Researcher: The target is sterol carrier protein 2 from the Culex pipiens complex: MSLKSDEVFAKIAKRLENIDPANRQVQQVYKFRITKDGKVVKNWVMDLKAVKLTESDGDAEATLIMDDEIMFAIGTGAMPAKEAMAQDKMEVEGQVELIFLLEPFIASLK

The starting antibody Fv, numbered sequentially along each chain, is: VH: QVQLVQSGAEVKETGESLNISCKVSGNRFTNYAISWVRQMPGNGLEWMGRILFRDSYTNYRPSFQGHVTISADKSTSTAYLQWRSLKASDTAMYYCARQLASKYKGEYYYRTFLIWGQGTMVTVSS VL: EIVMTQSPLTLPVTPGAPASISCRSSQSLVNSNGFNYLDWYLQKPGQSPQLLIYLASYRFSGVPDRFSGSGSGTDFTLKISRVEAEDVGVYYCMQYLKLNDFGQGTRLEIK

The two are predicted to dock like this:
């Protein structure tokens, strides 16, 4: 199934290939649970310790749950992640404060 | 945008009951907490307790356990702080704050206060 | 309950000068993920508190870069590199590792 957010995760994968391991600001493990019509359609694990993105339903320190179109809006800069959370466009499981650490990384994908 | 709007100032006498409110606008999820914070005249901030909207689960600072009741109405997105019998020492400003909440390994964890209400002044005379 | 102790309780500062506020906790605020669960809030005169710093050292959105937080474990510091008139108010540290506890507050004053 082709999702709008697939474009965002492709950019993340490219960014992780070129990241300087010595200058990493965020070294946490995040999971993105992408939904359509309230149903999970794809899971991604972004492991910033191992510098790896995988399509999987693995373990993470924070899990972000949002609709495909919301993930696309966040990844393209149309909506800040904190706004998505404040307007209930995103649900978070785990260590929610780690979401705030992602904003500079997400902004850099543009 | 999410806002917390508190009920108006109250002037009461000792022994009276009181219910003050904190309405959360623009919010459709219940996976967050509302904390109540007291500020006595000329004093600092004191966390009183919180309620998680999803489960109506409450936590209290022990010194407030039994003196106040924190409750919520999910249908109106409103949290309440209630006294059955006010004391003069209850004279204070009361803030509500939306507290980040998340579930991790089967337990809820509570974090930063992102959004604060405007405060409700309660004056209790003897 | 974690006791949070701030110093000084009152801090008069000349405009443009640096300011430093200390916060000490009765037990470590470090979680297993290495982060310190300590926030700094500012309450300006007549206003509700507002978030300045979260996780000990991260500035919240819109907070000027003259504010910085540091520290780990039980000892934390908020610094203002150049105090401005709008910085007047009471600064609170708050722990959120176990329940919530505020420090007593530090009143920043312009002298």
């Amino acid at each position: 199934m082709s999702l709008k957010s697939d474009e965002v995760f492709a950019k993340i994968a490219k960014r992780l290939e070129n990241i300087d391991p010595a200058n990493r600001q965020v070294q946490q493990v995040y999971k993105f649970r992408i939904t359509k019509d309230g149903k999970v359609v794809k899971n991604w694990v972004m492991d910033l310790k191992a510098v790896k993105l995988t399509e999987s339903d693995g373990d993470a320190e924070a899990t972000l749950i949002m609709d495909d179109e919301i993930m696309f809006a966040i990844g393209t800069g149309a909506m800040p992640a904190k706004e998505a959370m404040a307007q209930d466009k995103m649900e978070v499981e785990g260590q929610v404060e780690l979401i705030f650490l992602l904003e500079p990384f997400i902004a850099s994908l543009k | 945008q999410v806002q917390l709007v508190q009920s108006g100032a109250e002037v009461k006498e000792t022994g009276e009951s009181l219910n003050i409110s904190c309405k959360v606008s623009g919010n459709r999820f219940t996976n967050y907490a509302i904390s109540w914070v007291r500020q006595m005249p000329g004093n600092g901030l004191e966390w009183m307790g919180r309620i998680l909207f999803r489960d109506s689960y409450t936590n209290y600072r022990p010194s407030f356990q039994g003196h106040v009741t924190i409750s919520a109405d999910k249908s109106t997105s409103t949290a309440y702080l209630q006294w059955r019998s006010l004391k003069a020492s209850d004279t204070a400003m009361y803030y509500c704050a939306r507290q980040l909440a998340s579930k991790y390994k089967g337990e809820y964890y509570y974090r930063t206060f992102l959004i604060w209400g405007q405060g409700t002044m309660v004056t209790v005379s003897s | 309950e974690i006791v949070m102790t701030q110093s000084p309780l009152t801090l008069p500062v000349t405009p443009g000068a640096p300011a430093s506020i200390s916060c000490r906790s009765s037990q470590s605020l470090v979680n297993s993920n290495g982060f310190n669960y300590l926030d700094w809030y500012l309450q300006k005169p007549g206003q509700s508190p507002q978030l300045l710093i979260y996780l000990a050292s991260y500035r919240f959105s819109g907070v000027p870069d003259r504010f910085s937080g540091s520290g780990s474990g039980t000892d934390f510091t908020l610094k203002i590199s150049r105090v401005e008139a709008e910085d007047v108010g009471v600064y609170y540290c708050m722990q959120y590792l176990k329940l919530n506890d505020f420090g007593q507050g530090t009143r920043l004053e312009i002298k």

Modeller: All structures and effects here are computed predictions, and real binding may differ.

Researcher: The first design makes heavy-chain G26Y, N27R, R28H and F29K in CDR-H1. Arg28 hydrogen-bonds through the backbone to target Asp88, Phe29 rests against it, and the other two only graze it. What happens?

Modeller: The calculation sees little difference, so the starting antibody remains the template. His28 leans on target Asp88 without the hydrogen bond, while Tyr26, Arg27 and Lys29 make little or no contact.

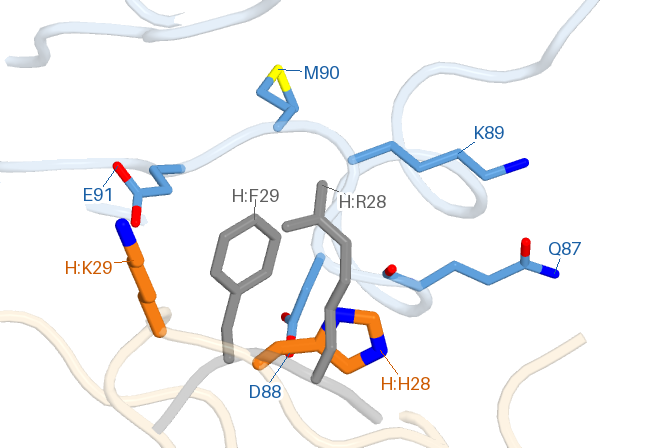
Heavy-chain F29K and R28H near target Asp88, with old side chains gray, new ones orange and target residues blue. The close-ups each come from a single predicted structure, whose polar contacts are dashed; the description keeps to bonds found in a majority of the models.

Researcher: What about heavy-chain F29L with N31D? Phe29 lies on target Asp88, and Asn31 brushes target Glu91 and Val92.

Modeller: That pair is predicted to diminish binding, and no reliable pose emerges. A carboxylate near target Glu91 may be repelled, though losing the ring could also matter.

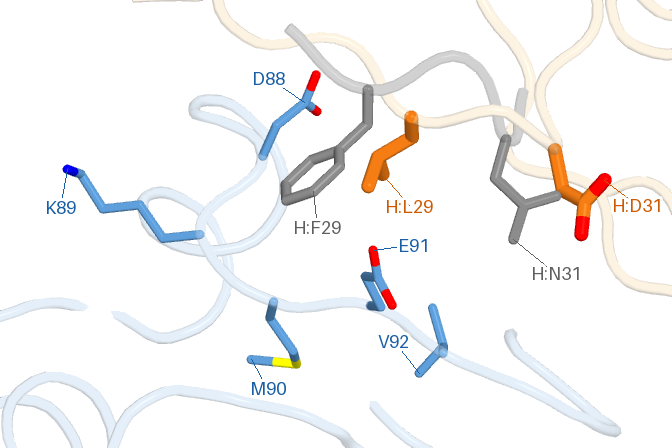
Heavy-chain F29L and N31D beside target Asp88, Glu91 and Val92.

Researcher: Next come heavy-chain L114V and light-chain L55V. These leucines touch target Phe100 and Glu97, respectively.

Modeller: The calculation disfavors them and cannot place the antibody with confidence. Valine is shorter and may fail to reach this target helix.

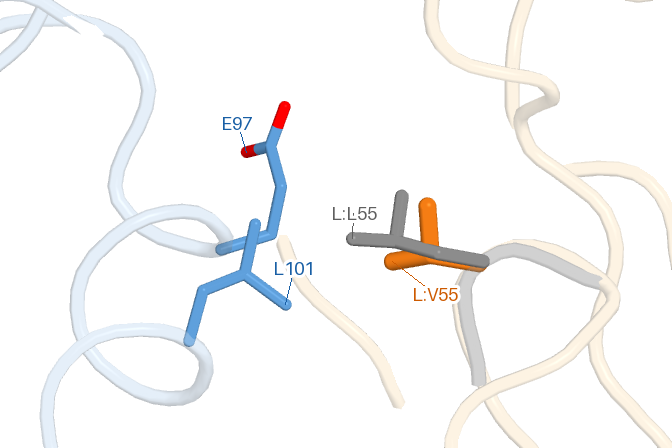
Light-chain L55V, overlaid on the template's pose, near target Glu97 and Leu101.

Researcher: And heavy-chain R111W with L114W, in CDR-H3? Arg111 lies against target Val96 and forms a salt bridge with Glu97, while Leu114 touches target Phe100.

Modeller: Together they are predicted to stabilize the complex, and this becomes the template. Trp111 covers target Val96, Glu97 and Phe100, and Trp114 meets target Lys82, Met85 and Ala86. Broad rings burying nonpolar helical surface probably outweigh the lost salt bridge. Target Glu97 also gains a hydrogen bond from light-chain Asn31.

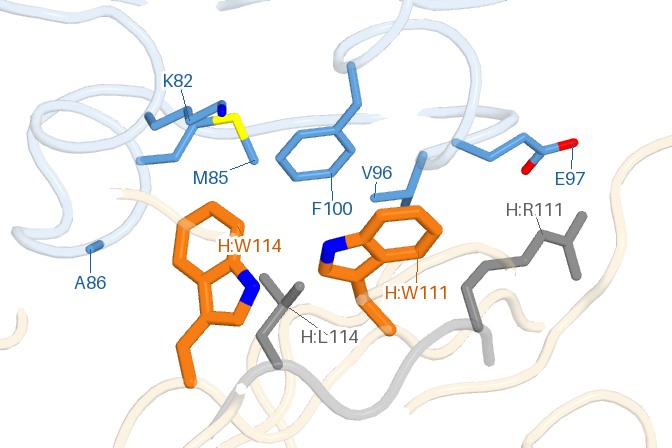
Heavy-chain R111W and L114W among target Lys82, Met85, Ala86, Val96, Glu97 and Phe100.

Researcher: How do heavy-chain Y109T and light-chain N33K fare? Tyr109 sits against target Gln95, and Asn33 hydrogen-bonds to target Gln95 and Glu97.

Modeller: They bring a predicted gain, and both join the template. Thr109 has no lasting contact, but Lys33 reaches a salt bridge with target Glu61, hydrogen-bonds to Gln28 and lies along Leu98. Its length and charge plausibly help, although neither change appears alone.

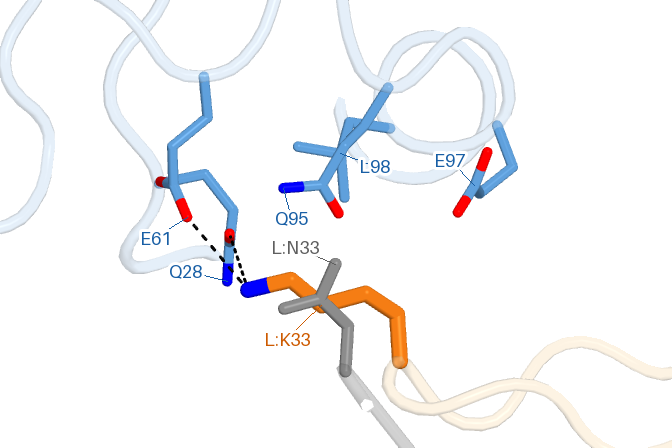
Light-chain N33K with target Gln28, Glu61 and Leu98.

Researcher: Take heavy-chain Y104H with light-chain N31Y, L55A and Y58S. Tyr104 touches target Glu61, Gly94 and Gln95, Asn31 bonds to target Glu97, and Leu55 and Tyr58 contact target Phe100.

Modeller: This design is predicted to destabilize the complex. His104 keeps only target Gly94 and Gln95, and all three light-chain positions lose contact. Uncovering target Phe100 and dropping the Glu97 hydrogen bond are both plausible costs.

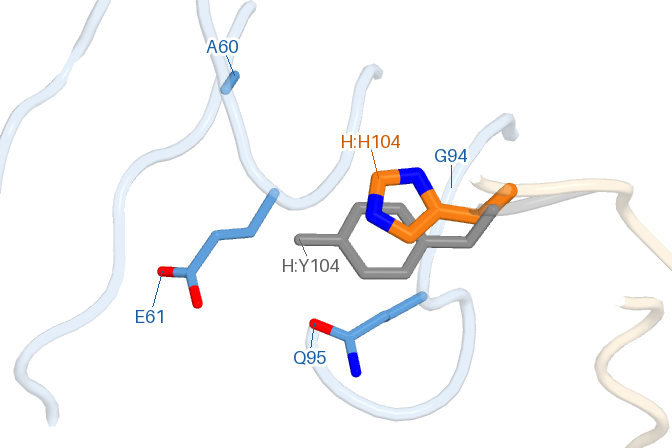
Heavy-chain Y104H near target Glu61, Gly94 and Gln95.

Researcher: What of light-chain F35E and L55S? Phe35 spans target Glu97, Phe100 and Leu101, and Leu55 also meets Phe100.

Modeller: The predicted loss is large. Ser55 loses contact, and Glu35 touches only target Glu97. The likely trouble is that like charges now meet while nonpolar surface loses its cover.

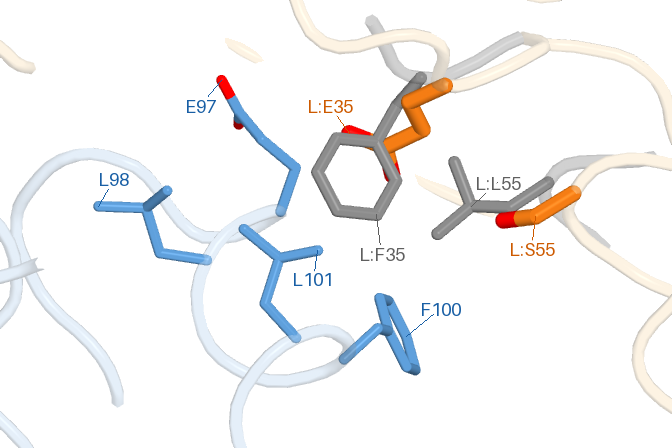
Light-chain F35E and L55S facing target Glu97, Phe100 and Leu101.

Researcher: Suppose light-chain Leu55 and Tyr58, both against target Phe100, change through L55Y and Y58R.

Modeller: Predicted binding holds about level, so the template stands. Both still touch target Phe100, Tyr55 adds Glu97, and Arg58 forms a salt bridge with target Glu103. Larger side chains seem tolerated here, but heavy-chain Trp111 loses target Glu97, perhaps offsetting the additions.

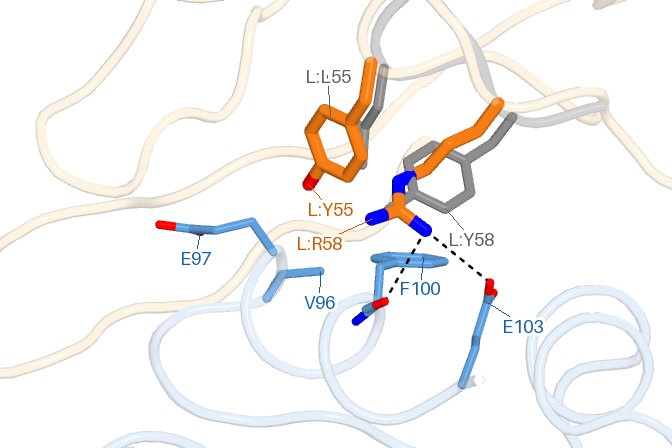
Light-chain L55Y and Y58R with target Glu97, Phe100 and Glu103.

Researcher: Consider heavy-chain S102A and T112S with light-chain A56V and Y58F. Ser102 touches target Glu93 and hydrogen-bonds to the Gly94 backbone, Tyr58 meets target Phe100, and the others have no regular contact.

Modeller: The calculation is indifferent, and none is kept. Ala102 settles against target Val92, and Phe58 stays on target Phe100. Both hydroxyls appear dispensable.

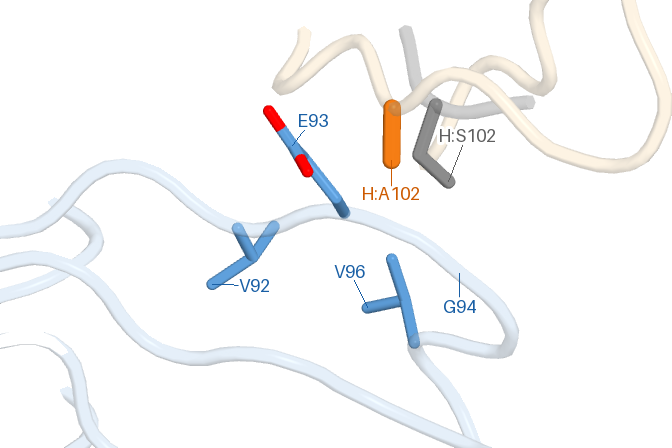
Heavy-chain S102A beside target Val92, Glu93 and Gly94.

Researcher: And heavy-chain S102A with W111Y? Ser102 has that bond to target Gly94, and Trp111 covers target Met85, Val96, Glu97 and Phe100.

Modeller: Again there is no clear predicted change. Ala102 makes only glancing contact. Tyr111 stays on target Val96 and hydrogen-bonds to its backbone and to Glu97, which may compensate for the smaller ring.

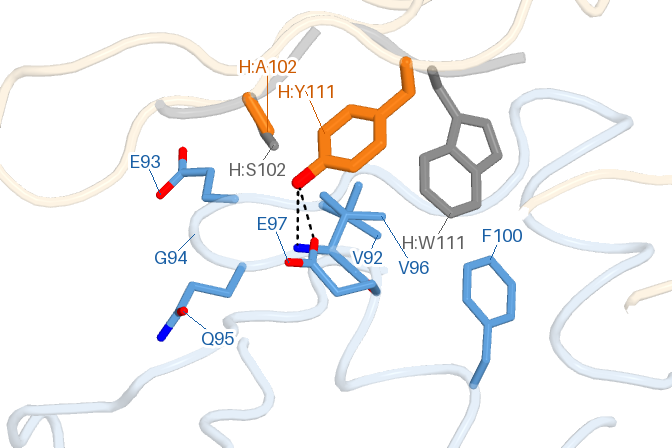
Heavy-chain W111Y and S102A near target Gly94, Val96, Glu97 and Phe100.

Researcher: How about heavy-chain L100I and S102I? Leu100 just skims target Asp88, and Ser102 lies by target Glu93 and Gly94.

Modeller: These are disfavored by the calculation. Ile100 reaches target Met85 and Ile102 meets target Glu93 and Val96, but neighboring contacts slip, including heavy-chain Trp111 on target Glu97. Branched side chains may shift the loop.

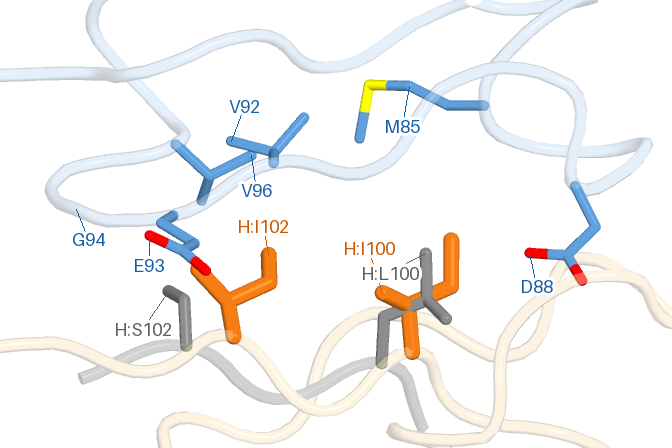
Heavy-chain S102I and L100I with target Met85, Glu93 and Val96.

Researcher: In CDR-L1, what do light-chain F35Y and Y37H do? Phe35 covers target Glu97, Phe100 and Leu101, and Tyr37 hydrogen-bonds to Glu97.

Modeller: They are predicted to diminish binding. Tyr35 retains only target Leu101, and His37 loses contact. Histidine is probably too short for that hydrogen bond, and the added hydroxyl at 35 may suit its nonpolar surroundings poorly.

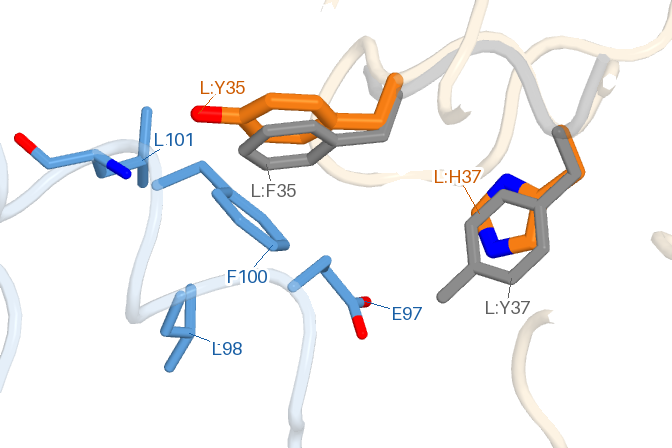
Light-chain F35Y and Y37H near target Glu97, Phe100 and Leu101.

Researcher: Next are heavy-chain S102N, at the serine bonded to target Gly94, and light-chain Y54R, at a framework tyrosine against target Phe100.

Modeller: A predicted loss follows. Asn102 makes only faint contact, while Arg54 still touches target Phe100. Asparagine may fit this spot poorly, or arginine may be a poorer partner for the ring.

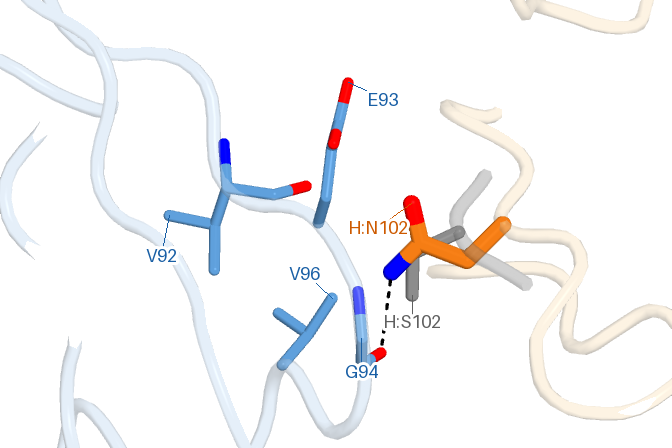
Heavy-chain S102N alongside target Val92, Glu93, Gly94 and Val96.

Researcher: What about heavy-chain T30D, F53M and S102A with light-chain Y58F? Thr30 and Phe53 have no stable target contact, Ser102 bonds to target Gly94, and Tyr58 touches target Phe100.

Modeller: This set is predicted to boost binding and becomes the template. Ala102 meets target Val92, Phe58 keeps target Phe100, and heavy-chain Gln1 and Val2 hydrogen-bond to target Gln87. S102A and Y58F were also in an earlier neutral design, so Asp30 and Met53 may help indirectly. Neither touches the target steadily, and the contacts leave the gain unexplained.

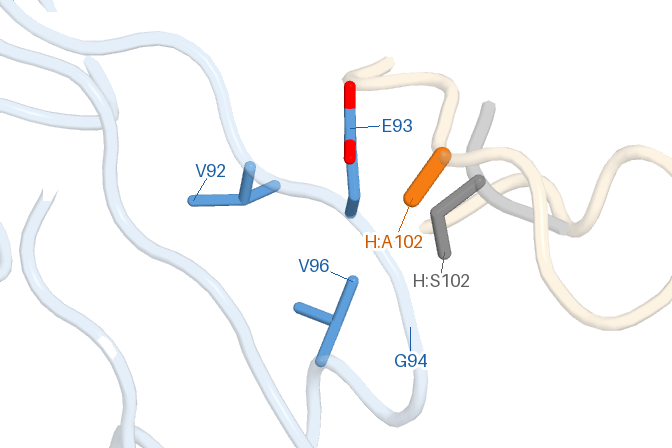
Heavy-chain S102A next to target Val92, Glu93 and Gly94.

Researcher: Now take heavy-chain F29L, R98E and Y104R with light-chain N31P. Phe29 contacts target Asp88, Met90 and Glu91, Arg98 forms a salt bridge with Asp88, and Tyr104 and Asn31 hydrogen-bond to target Gln95 and Glu97, respectively.

Modeller: The combination is predicted to destabilize the complex severely, leaving no trustworthy pose. Glu98 would face target Asp88 with the same charge, and proline cannot donate a hydrogen bond, but any of the four could contribute.

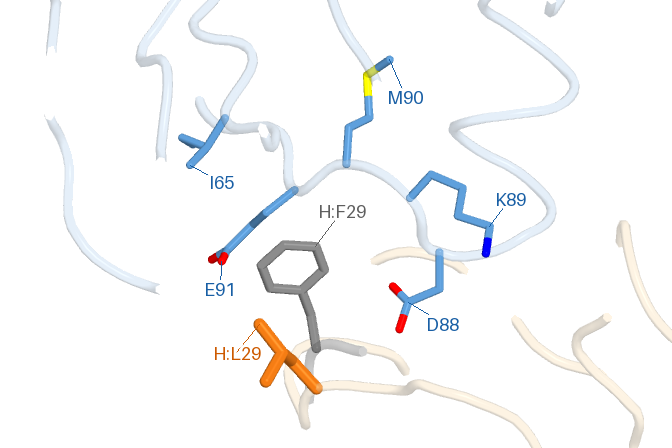
Heavy-chain F29L, overlaid on the template's pose, near target Asp88, Met90 and Glu91.

Researcher: And heavy-chain F29L with light-chain F35Y, F58M and F60I? Phe29 sits on target Asp88, Met90 and Glu91, Phe35 on target Glu97, Leu98 and Leu101, Phe58 on target Phe100, and Phe60 on target Ala86.

Modeller: The calculation strongly disfavors this. Tyr35 keeps those contacts, but Met58 and Ile60 lose theirs. Leu29 gives up target Met90 and the backbone bond to Asp88. Removing several flat rings at once probably loosens the fit.

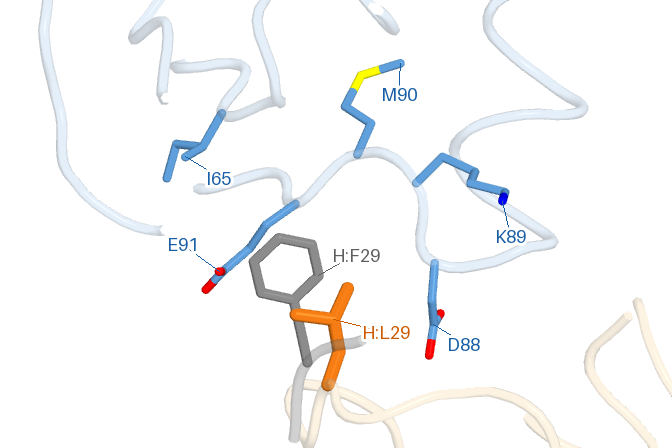
Heavy-chain F29L among target Asp88, Met90 and Glu91.

Researcher: Which design comes out best?

Modeller: The one with heavy-chain T30D, F53M, S102A, Y109T, R111W and L114W, plus light-chain N33K and Y58F. Its predicted binding is far better than the start's, with moderate confidence in the interface: VH: QVQLVQSGAEVKETGESLNISCKVSGNRFDNYAISWVRQMPGNGLEWMGRILMRDSYTNYRPSFQGHVTISADKSTSTAYLQWRSLKASDTAMYYCARQLAAKYKGEYTYWTFWIWGQGTMVTVSS VL: EIVMTQSPLTLPVTPGAPASISCRSSQSLVNSKGFNYLDWYLQKPGQSPQLLIYLASFRFSGVPDRFSGSGSGTDFTLKISRVEAEDVGVYYCMQYLKLNDFGQGTRLEIK

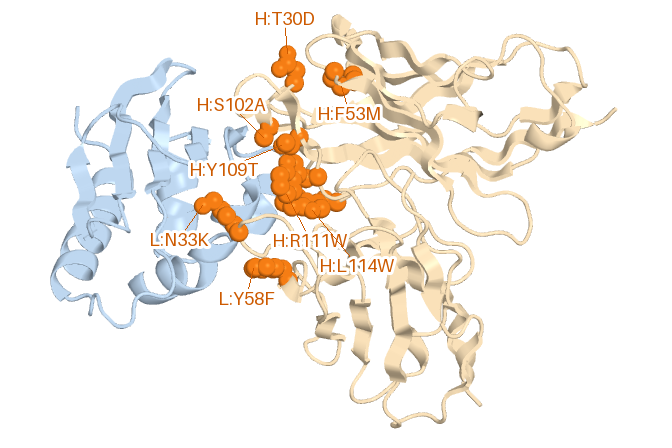
The final complex, with the target pale blue, the binder pale orange and changed side chains as orange spheres.

Researcher: So what does this target want from a binder?

Modeller: The predictions favor broad nonpolar cover over target Met85, Ala86, Val96, Phe100 and Leu101. That means tryptophan or tyrosine at heavy-chain 111, tryptophan at heavy-chain 114, phenylalanine at light-chain 35, and bulk at light-chain 55 and 58. Heavy-chain Phe29 also seems worth keeping, and heavy-chain 102 does best small, as serine or alanine.

The target's acidic residues suit positive charges and hydrogen-bond donors: heavy-chain Arg98 for Asp88, heavy-chain Arg54 for Glu91, light-chain Lys33 for Glu61, and light-chain Asn31 and Tyr37 for Glu97. The calculation disfavors designs that put carboxylates directly against these acids or shrink the side chains around target Phe100. Because the changes come in groups, each position's role remains an inference.